A helix with exposed hydrophobic side chains, bordered by charged residues and ending in a glycine-rich loop, poses a mixed chemical problem. A binder has to cover the greasy surface without leaving nearby charges and backbone groups short of partners. The site here belonged to a GYD domain-containing protein from the Terrabacteria group, and the binder was a 91-residue miniprotein.

Target sequence: MLRPIPSAREGGTEMPVYVTLIKWTDQGRKAAADLPARVAQVDQRIQQAGGKVLGNYLTMGRFDQVAVIEVPDDETAAKLAIVVAGRGNATTETLRAFTMEEMKKLI

Starting binder: EEVELTEEEFEEIFEKVLEEAKEEYGDQFEDEIEEFIKVFKESGGKDPEKAMAAVGDSIPDEDFDEFIDVVIDIFDKFIKKKKKKKKKKKQ

Computed backbone of the complex, before any changes:
């Protein structure tokens, strides 16, 4: 399920942070050999958008991967979610995130 | 500041996006574009991931990167047309 990404706060020249929660589908689990190629495709598109990966983790529990990224805007984050979901191998939930420093300025 | 578009205005946007996408990419991806936009429209333009997932398996591996770029362009057209129509309606 996609959640609306708040558009209210952009810190000057600072790039927004997004936390992407990824669940593999049954198809994605069966196609695990393709995971390195899928990750590389996403990484390339992040770099092309001028962003970067702050962290990318295989996780236990409700989600199979968590990625923390910086990209220029909500539209870029939405485009990346399309890429991740592209073959039906995963679904995503994307969270617009604020650092603790940014949060102090908002409250 | 924020205006909402009617269902009729959204339908107009989806029709225009479909027409443009078929003209630009239809020689190679006509059926896949139609299915993507159908599912995307059913979500109210809010779930492009679901729409991409609906067609992703029908795309040969060698065409997948190209089709992703097509879908990104379609999404970009939709966003731009939505912003333009909201701006015009606000004036």
């Amino acid at each position: 399920m996609l959640r609306p990404i708040p558009s209210a706060r952009e810190g000057g020249t600072e790039m927004p942070v997004y936390v992407t929660l990824i669940k593999w589908t049954d198809q994605g689990r069966k196609a695990a050999a393709d995971l390195p190629a899928r990750v590389a495709q996403v990484d390339q598109r992040i770099q092309q958008a001028g962003g970067k990966v702050l962290g990318n983790y295989l996780t236990m529990g409700r989600f199979d991967q968590v990625a923390v990224i910086e990209v220029p805007d909500d539209e870029t984050a939405a485009k990346l979610a399309i890429v991740v979901a592209g073959r039906g191998n995963a679904t995503t939930e994307t969270l617009r995130a604020f650092t603790m420093e940014e949060m102090k300025k908002l409250i | 500041e924020e205006v909402e578009l009617t269902e009729e205005e959204f339908e107009e946007i989806f029709e225009k996006v479909l027409e443009e996408a078929k003209e630009e990419y239809g020689d190679q991806f006509e059926d896949e574009i139609e299915e993507f936009i159908k599912v995307f429209k059913e979500s109210g333009g809010k779930d492009p991931e679901k729409a991409m997932a609906a067609v992703g398996d029908s795309i040969p591996d060698e065409d997948f990167d190209e089709f992703i770029d097509v879908v990104i362009d379609i999404f970009d057209k939709f966003i731009k047309k939505k912003k333009k129509k909201k701006k015009k309606k606000k004036q």

All structures and changes in binding described here were computed from predicted interfaces, and none was measured.

In the starting model, the binder's second and third helices lay against the target helix running from E75 to A85 and the following loop, G86 to G88. Target R45 stood on another helix nearby. Each variant was compared with the parent sequence, the best design up to that point. Mutations always refer to the binder, and target residues are identified as such.

The first mutation, D57K, reversed the charge of a second-helix aspartate that only grazed target Q27 and R87. It was expected to enhance affinity, and the variant became the parent sequence. The lysine found no steady partner on the target, so the contacts did not explain the gain.

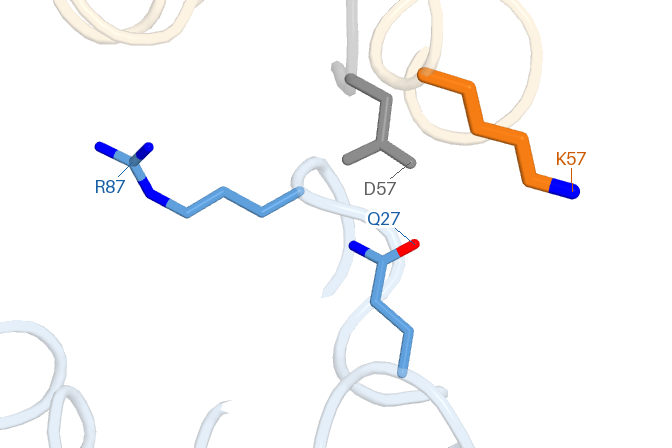
D57K near target Q27 and R87, with the old side chain in gray, the new one in orange and target residues in blue. In every panel, a dashed line is a polar contact in that particular model; the description keeps to bonds found in a majority of the models.

I72L changed a third-helix isoleucine that rested against target K79. The variant was a better predicted binder and was carried forward. Leucine kept that contact and also reached target I82 and V83, although binder I79 slipped away from target E75. Leucine branches farther from the backbone than isoleucine, which probably let the same volume fit the hydrophobic patch more closely.

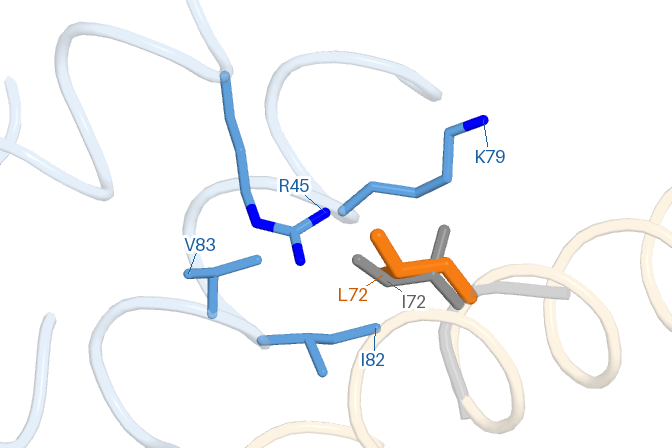
I72L with target R45, K79, I82 and V83.

Farther along that helix, I79M replaced an isoleucine that just brushed target E75. Predicted affinity was essentially unchanged, and the parent sequence stayed. Methionine packed against the glutamate, and binder E49 gained a hydrogen bond to the backbone of target T92. A new contact does not necessarily bring a net gain.

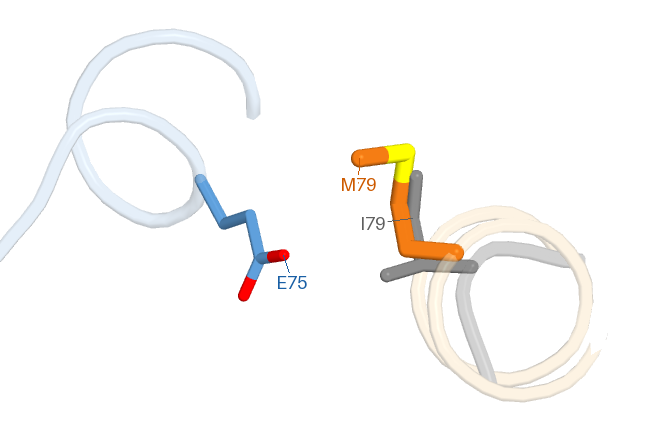
I79M beside target E75.

D76M removed a third-helix aspartate that lay against target K79 and formed a salt bridge with it. This was expected to reduce affinity sharply, and it was discarded. Methionine made no lasting contact. Some interactions appeared elsewhere, but binder P48 and L72 both lost target I82, and L72 lost target V83 too. The charge pair may have helped hold the neighboring hydrophobic surfaces in register.

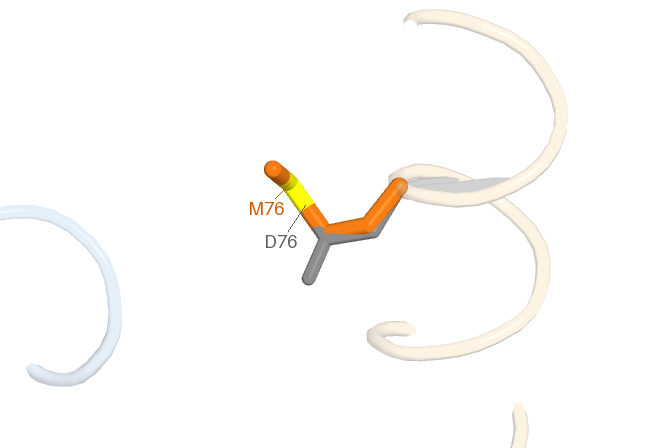
D76M, with the old binder laid onto the new pose and no target residue close enough to draw.

At the start of the third helix, D61S shortened an aspartate that had little contact with target R87 in the parent sequence. The variant was a comparable predicted binder and was not adopted. Serine was just as loosely engaged, while the backbone of binder I59 gained a hydrogen bond to the arginine. A negative charge seemed dispensable here.

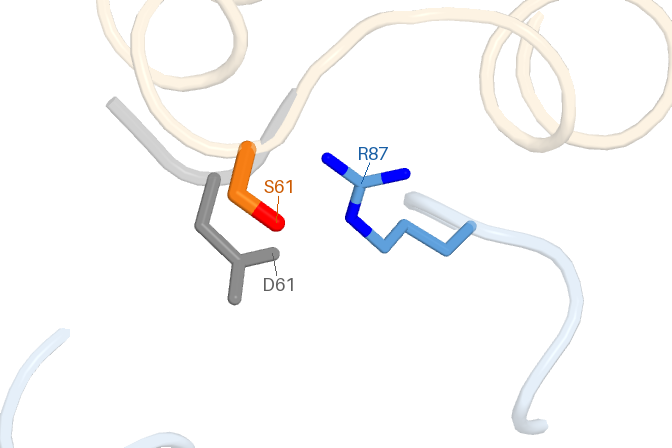
D61S near target R87.

F75E put a carboxylate in place of the third-helix phenylalanine that covered target A78, K79 and I82. The result was a far poorer predicted binder, so the phenylalanine stayed. Glutamate had no steady contact, even with the target's lysine. Despite new polar interactions elsewhere, binder P48 and L72 lost target I82, and binder D69 lost its salt bridge to target R45. A charged group is costly to bury, and it probably could not replace the ring's broad nonpolar face.

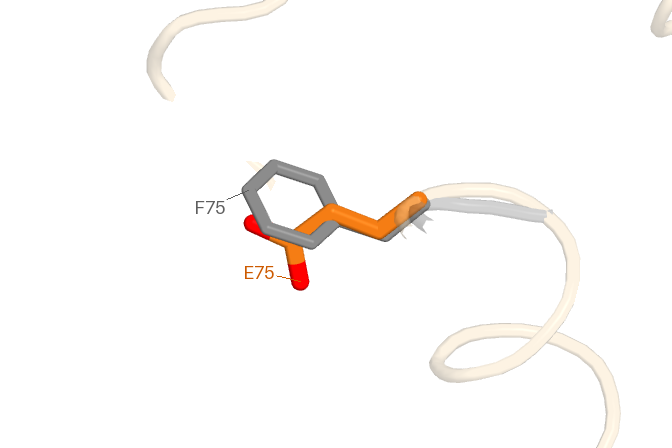
F75E, with the old binder superimposed on the new pose and no target residue within drawing range.

D69E lengthened the third-helix aspartate paired with target R45. No real change in affinity was expected, and the parent sequence was retained. Glutamate made the same salt bridge, perhaps because the flexible arginine could accommodate either length.

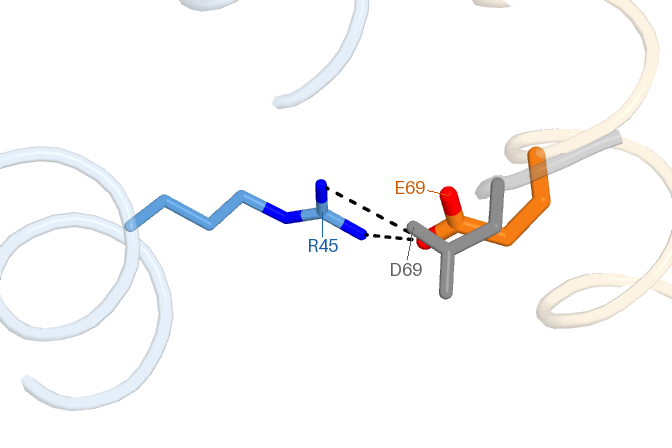
D69E facing target R45.

I79L returned to the isoleucine that skimmed target E75. This variant ranked level with the parent sequence as a predicted binder and was set aside. Like methionine, leucine packed against the glutamate, suggesting that this edge of the site hardly distinguished among similar nonpolar side chains.

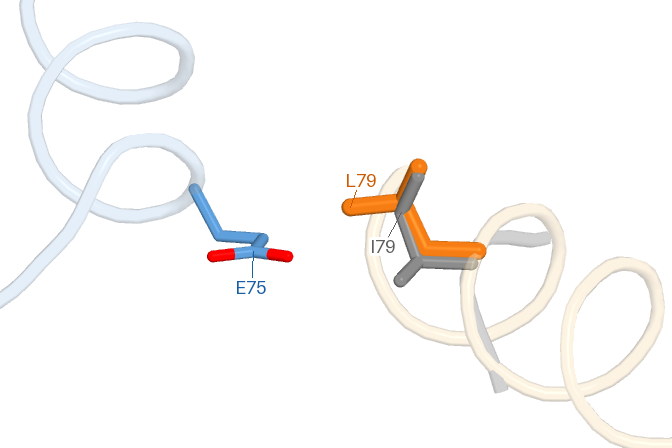
I79L next to target E75.

D61W placed a large aromatic ring where the aspartate made glancing contact with target R87. The mutation was expected to reduce affinity and was not kept. Tryptophan did pack against the arginine, and binder I79 settled against target E75, so the contacts offered no clear explanation. Since serine was tolerated, bulk may have been the difficulty.

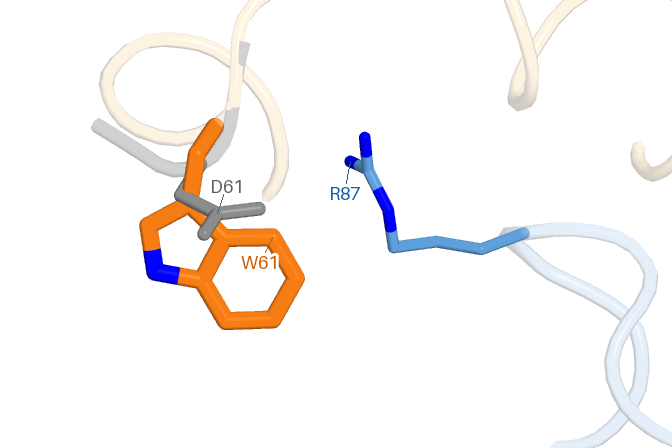
D61W alongside target R87.

The next variant combined K57N and F64Y. In the parent sequence, the lysine lightly touched target Q27, G86, R87 and G88, while the third-helix phenylalanine lay against target G86 and R87. Together the mutations gave a better predicted binder, which became the new parent sequence.

Asparagine hydrogen-bonded to target Q27 and to the backbone of target R87, and also packed against that arginine. Tyrosine kept the ring contacts and added its own hydrogen bond to the same residue's backbone. The backbones of binder G56 and I59 bonded to the arginine as well, though binder I68 lost target V83. Loops often leave backbone groups free to accept partners, which probably suited the new amide and hydroxyl. Neither mutation was tested alone, so the credit could not be divided.

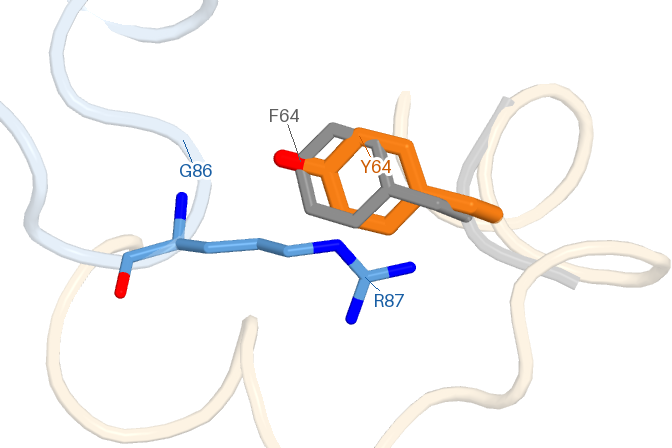
F64Y with target G86 and R87.

Y64H exchanged that tyrosine, with its packing on target G86 and R87 and its backbone hydrogen bond, for histidine. A large reduction in affinity was expected, and the variant was dropped. No reliable pose emerged, so new contacts could not be read. Phenylalanine had served here without a hydroxyl, which suggested that the smaller, more polar ring mattered more than the missing hydrogen bond.

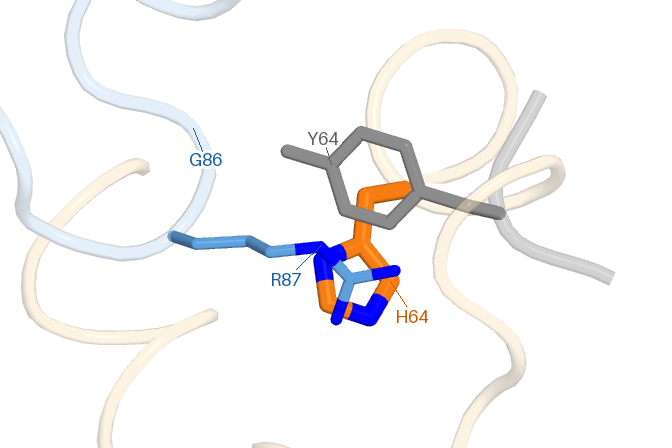
Y64H near target G86 and R87, with the variant laid onto the earlier design's pose.

K83R altered the lysine late in the third helix that formed a salt bridge with target E75. Predicted affinity held steady, and lysine was retained. Arginine preserved the bridge and added some packing against the glutamate, so either positive side chain appeared adequate.

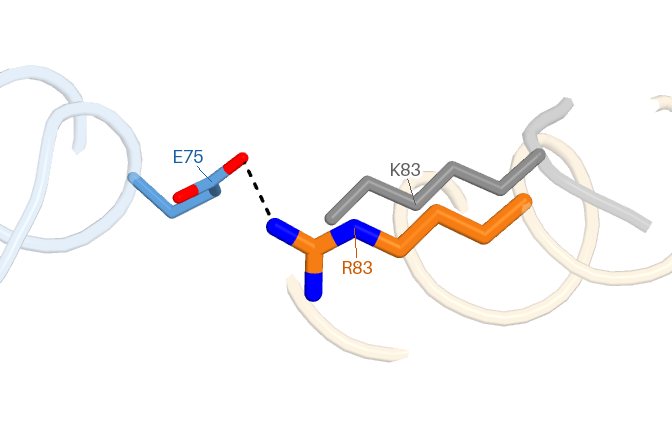
K83R opposite target E75.

A53G was then paired with Y64H. The second-helix alanine sat at the fringe of target A85 through G88, and the tyrosine packed and hydrogen-bonded against the target loop. This pair made a much poorer predicted binder and was rejected. The model could not place it with confidence. Y64H had done the same alone, so little could be learned about the glycine beyond its failure to compensate.

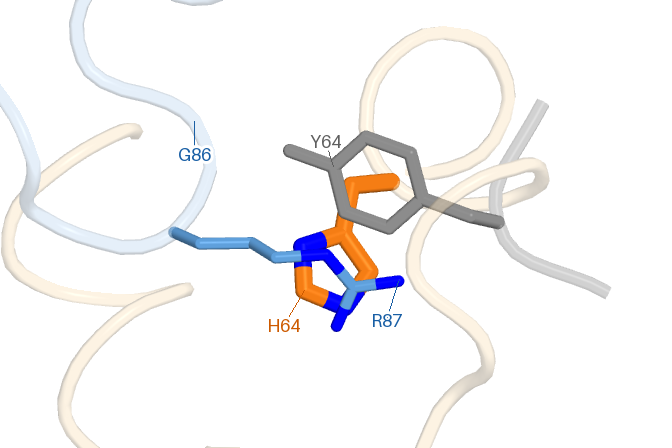
Y64H by target G86 and R87, with the double variant overlaid on the earlier design's pose.

D69N neutralized the aspartate that formed a salt bridge with target R45. The variant was neither a better nor a poorer predicted binder, and the parent sequence stood. Asparagine hydrogen-bonded to the arginine. Taken with D69E, this suggested that a polar partner was sufficient, with or without a charge.

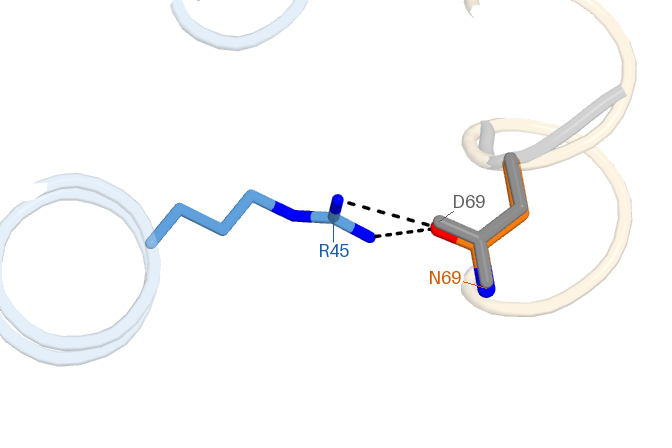
D69N beside target R45.

I68R introduced a positive charge where a third-helix isoleucine rested against target R45. It was expected to reduce affinity greatly and went no further. With no trustworthy pose, the cause remained uncertain. A long cation would plausibly have been repelled by target R45 and K79 and poorly matched to the hydrophobic patch nearby.

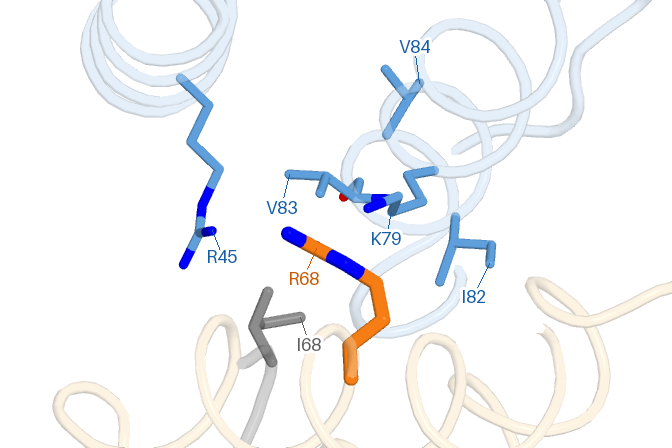
I68R among target R45, K79, I82, V83 and V84, with the variant placed on the earlier design's pose.

Another variant joined Y64H with I79M, changing the tyrosine on target G86 and R87 and the isoleucine that now packed against target E75. It was a far poorer predicted binder and was not carried forward. Again there was no dependable pose. I79M had been neutral in an earlier parent sequence, whereas Y64H was damaging alone, so histidine was the likely cause.

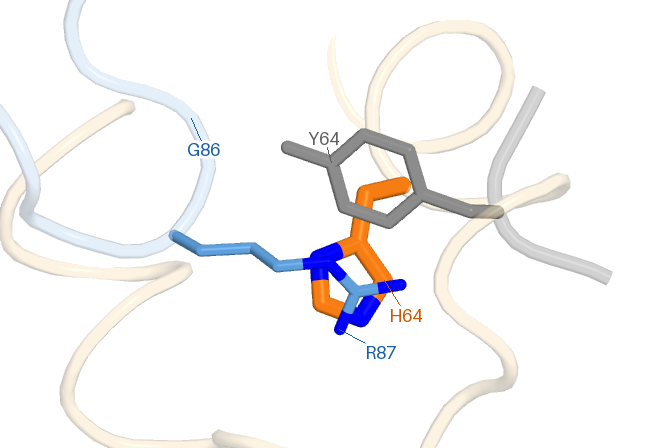
Y64H close to target G86 and R87, with this double variant set onto the earlier design's pose.

G56D added a side chain to the second-helix glycine whose backbone hydrogen-bonded to target R87. Affinity was expected to fall steeply, and glycine was kept. Aspartate packed against the arginine and hydrogen-bonded to the backbone of target R87 and G88. However, binder M52 lost target G86, binder N57 lost target Q27, and binder F75 touched target E75 in place of target I82. Making room for the side chain probably shifted the binder, at a cost greater than the local gain.

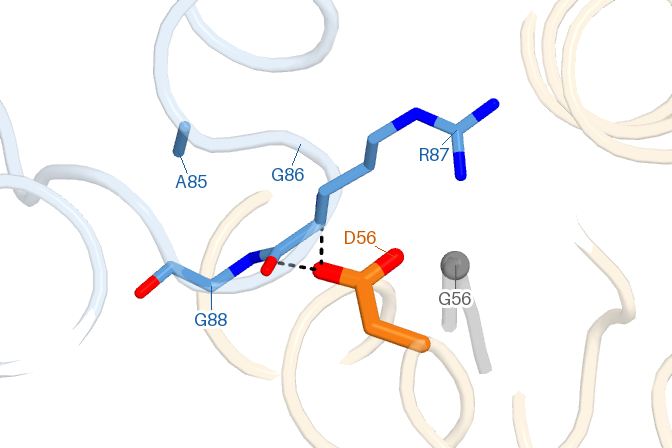
G56D with target A85, G86, R87 and G88.

The best design overall was therefore the K57N and F64Y variant, which differed from the start by D57N, F64Y and I72L. It had a confidently modelled interface and was a far better predicted binder than the starting design.

Final binder: EEVELTEEEFEEIFEKVLEEAKEEYGDQFEDEIEEFIKVFKESGGKDPEKAMAAVGNSIPDEDYDEFIDVVLDIFDKFIKKKKKKKKKKKQ

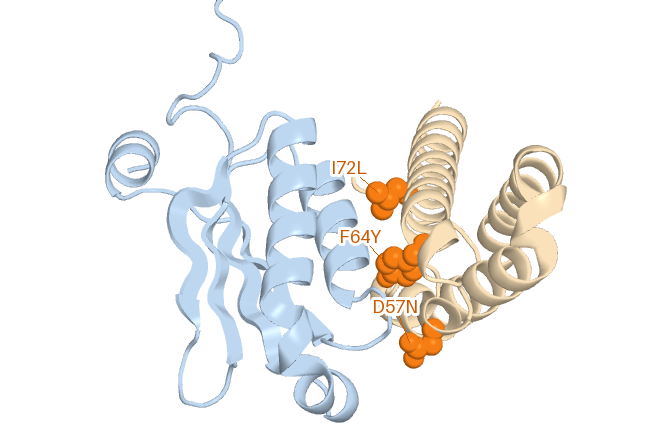
The final complex, with the target in pale blue, the binder in pale orange and side chains that differ from the start as orange spheres.

Across these variants, the predictions favored nonpolar cover for the target helix around I82, supplied by binder F75 and L72, with an acidic residue at binder position 76 to meet target K79. Binder P48, E49 and M52 also contacted the target but were never varied. At the target loop, the predictions favored glycine at binder position 56 and a six-membered aromatic ring at 64, with the best result from Y64 and N57 together bonding to the backbone of target R87.

Other binder positions allowed more choice: aspartate or serine at 61, an acid or amide at 69, isoleucine, leucine or methionine at 79, and lysine or arginine at 83. The predictions argued against charge at binder positions 68 and 75, histidine at 64, a bulky ring at 61, loss of the acid at 76, and a side chain crowding the target loop from 56, even when it made contacts of its own.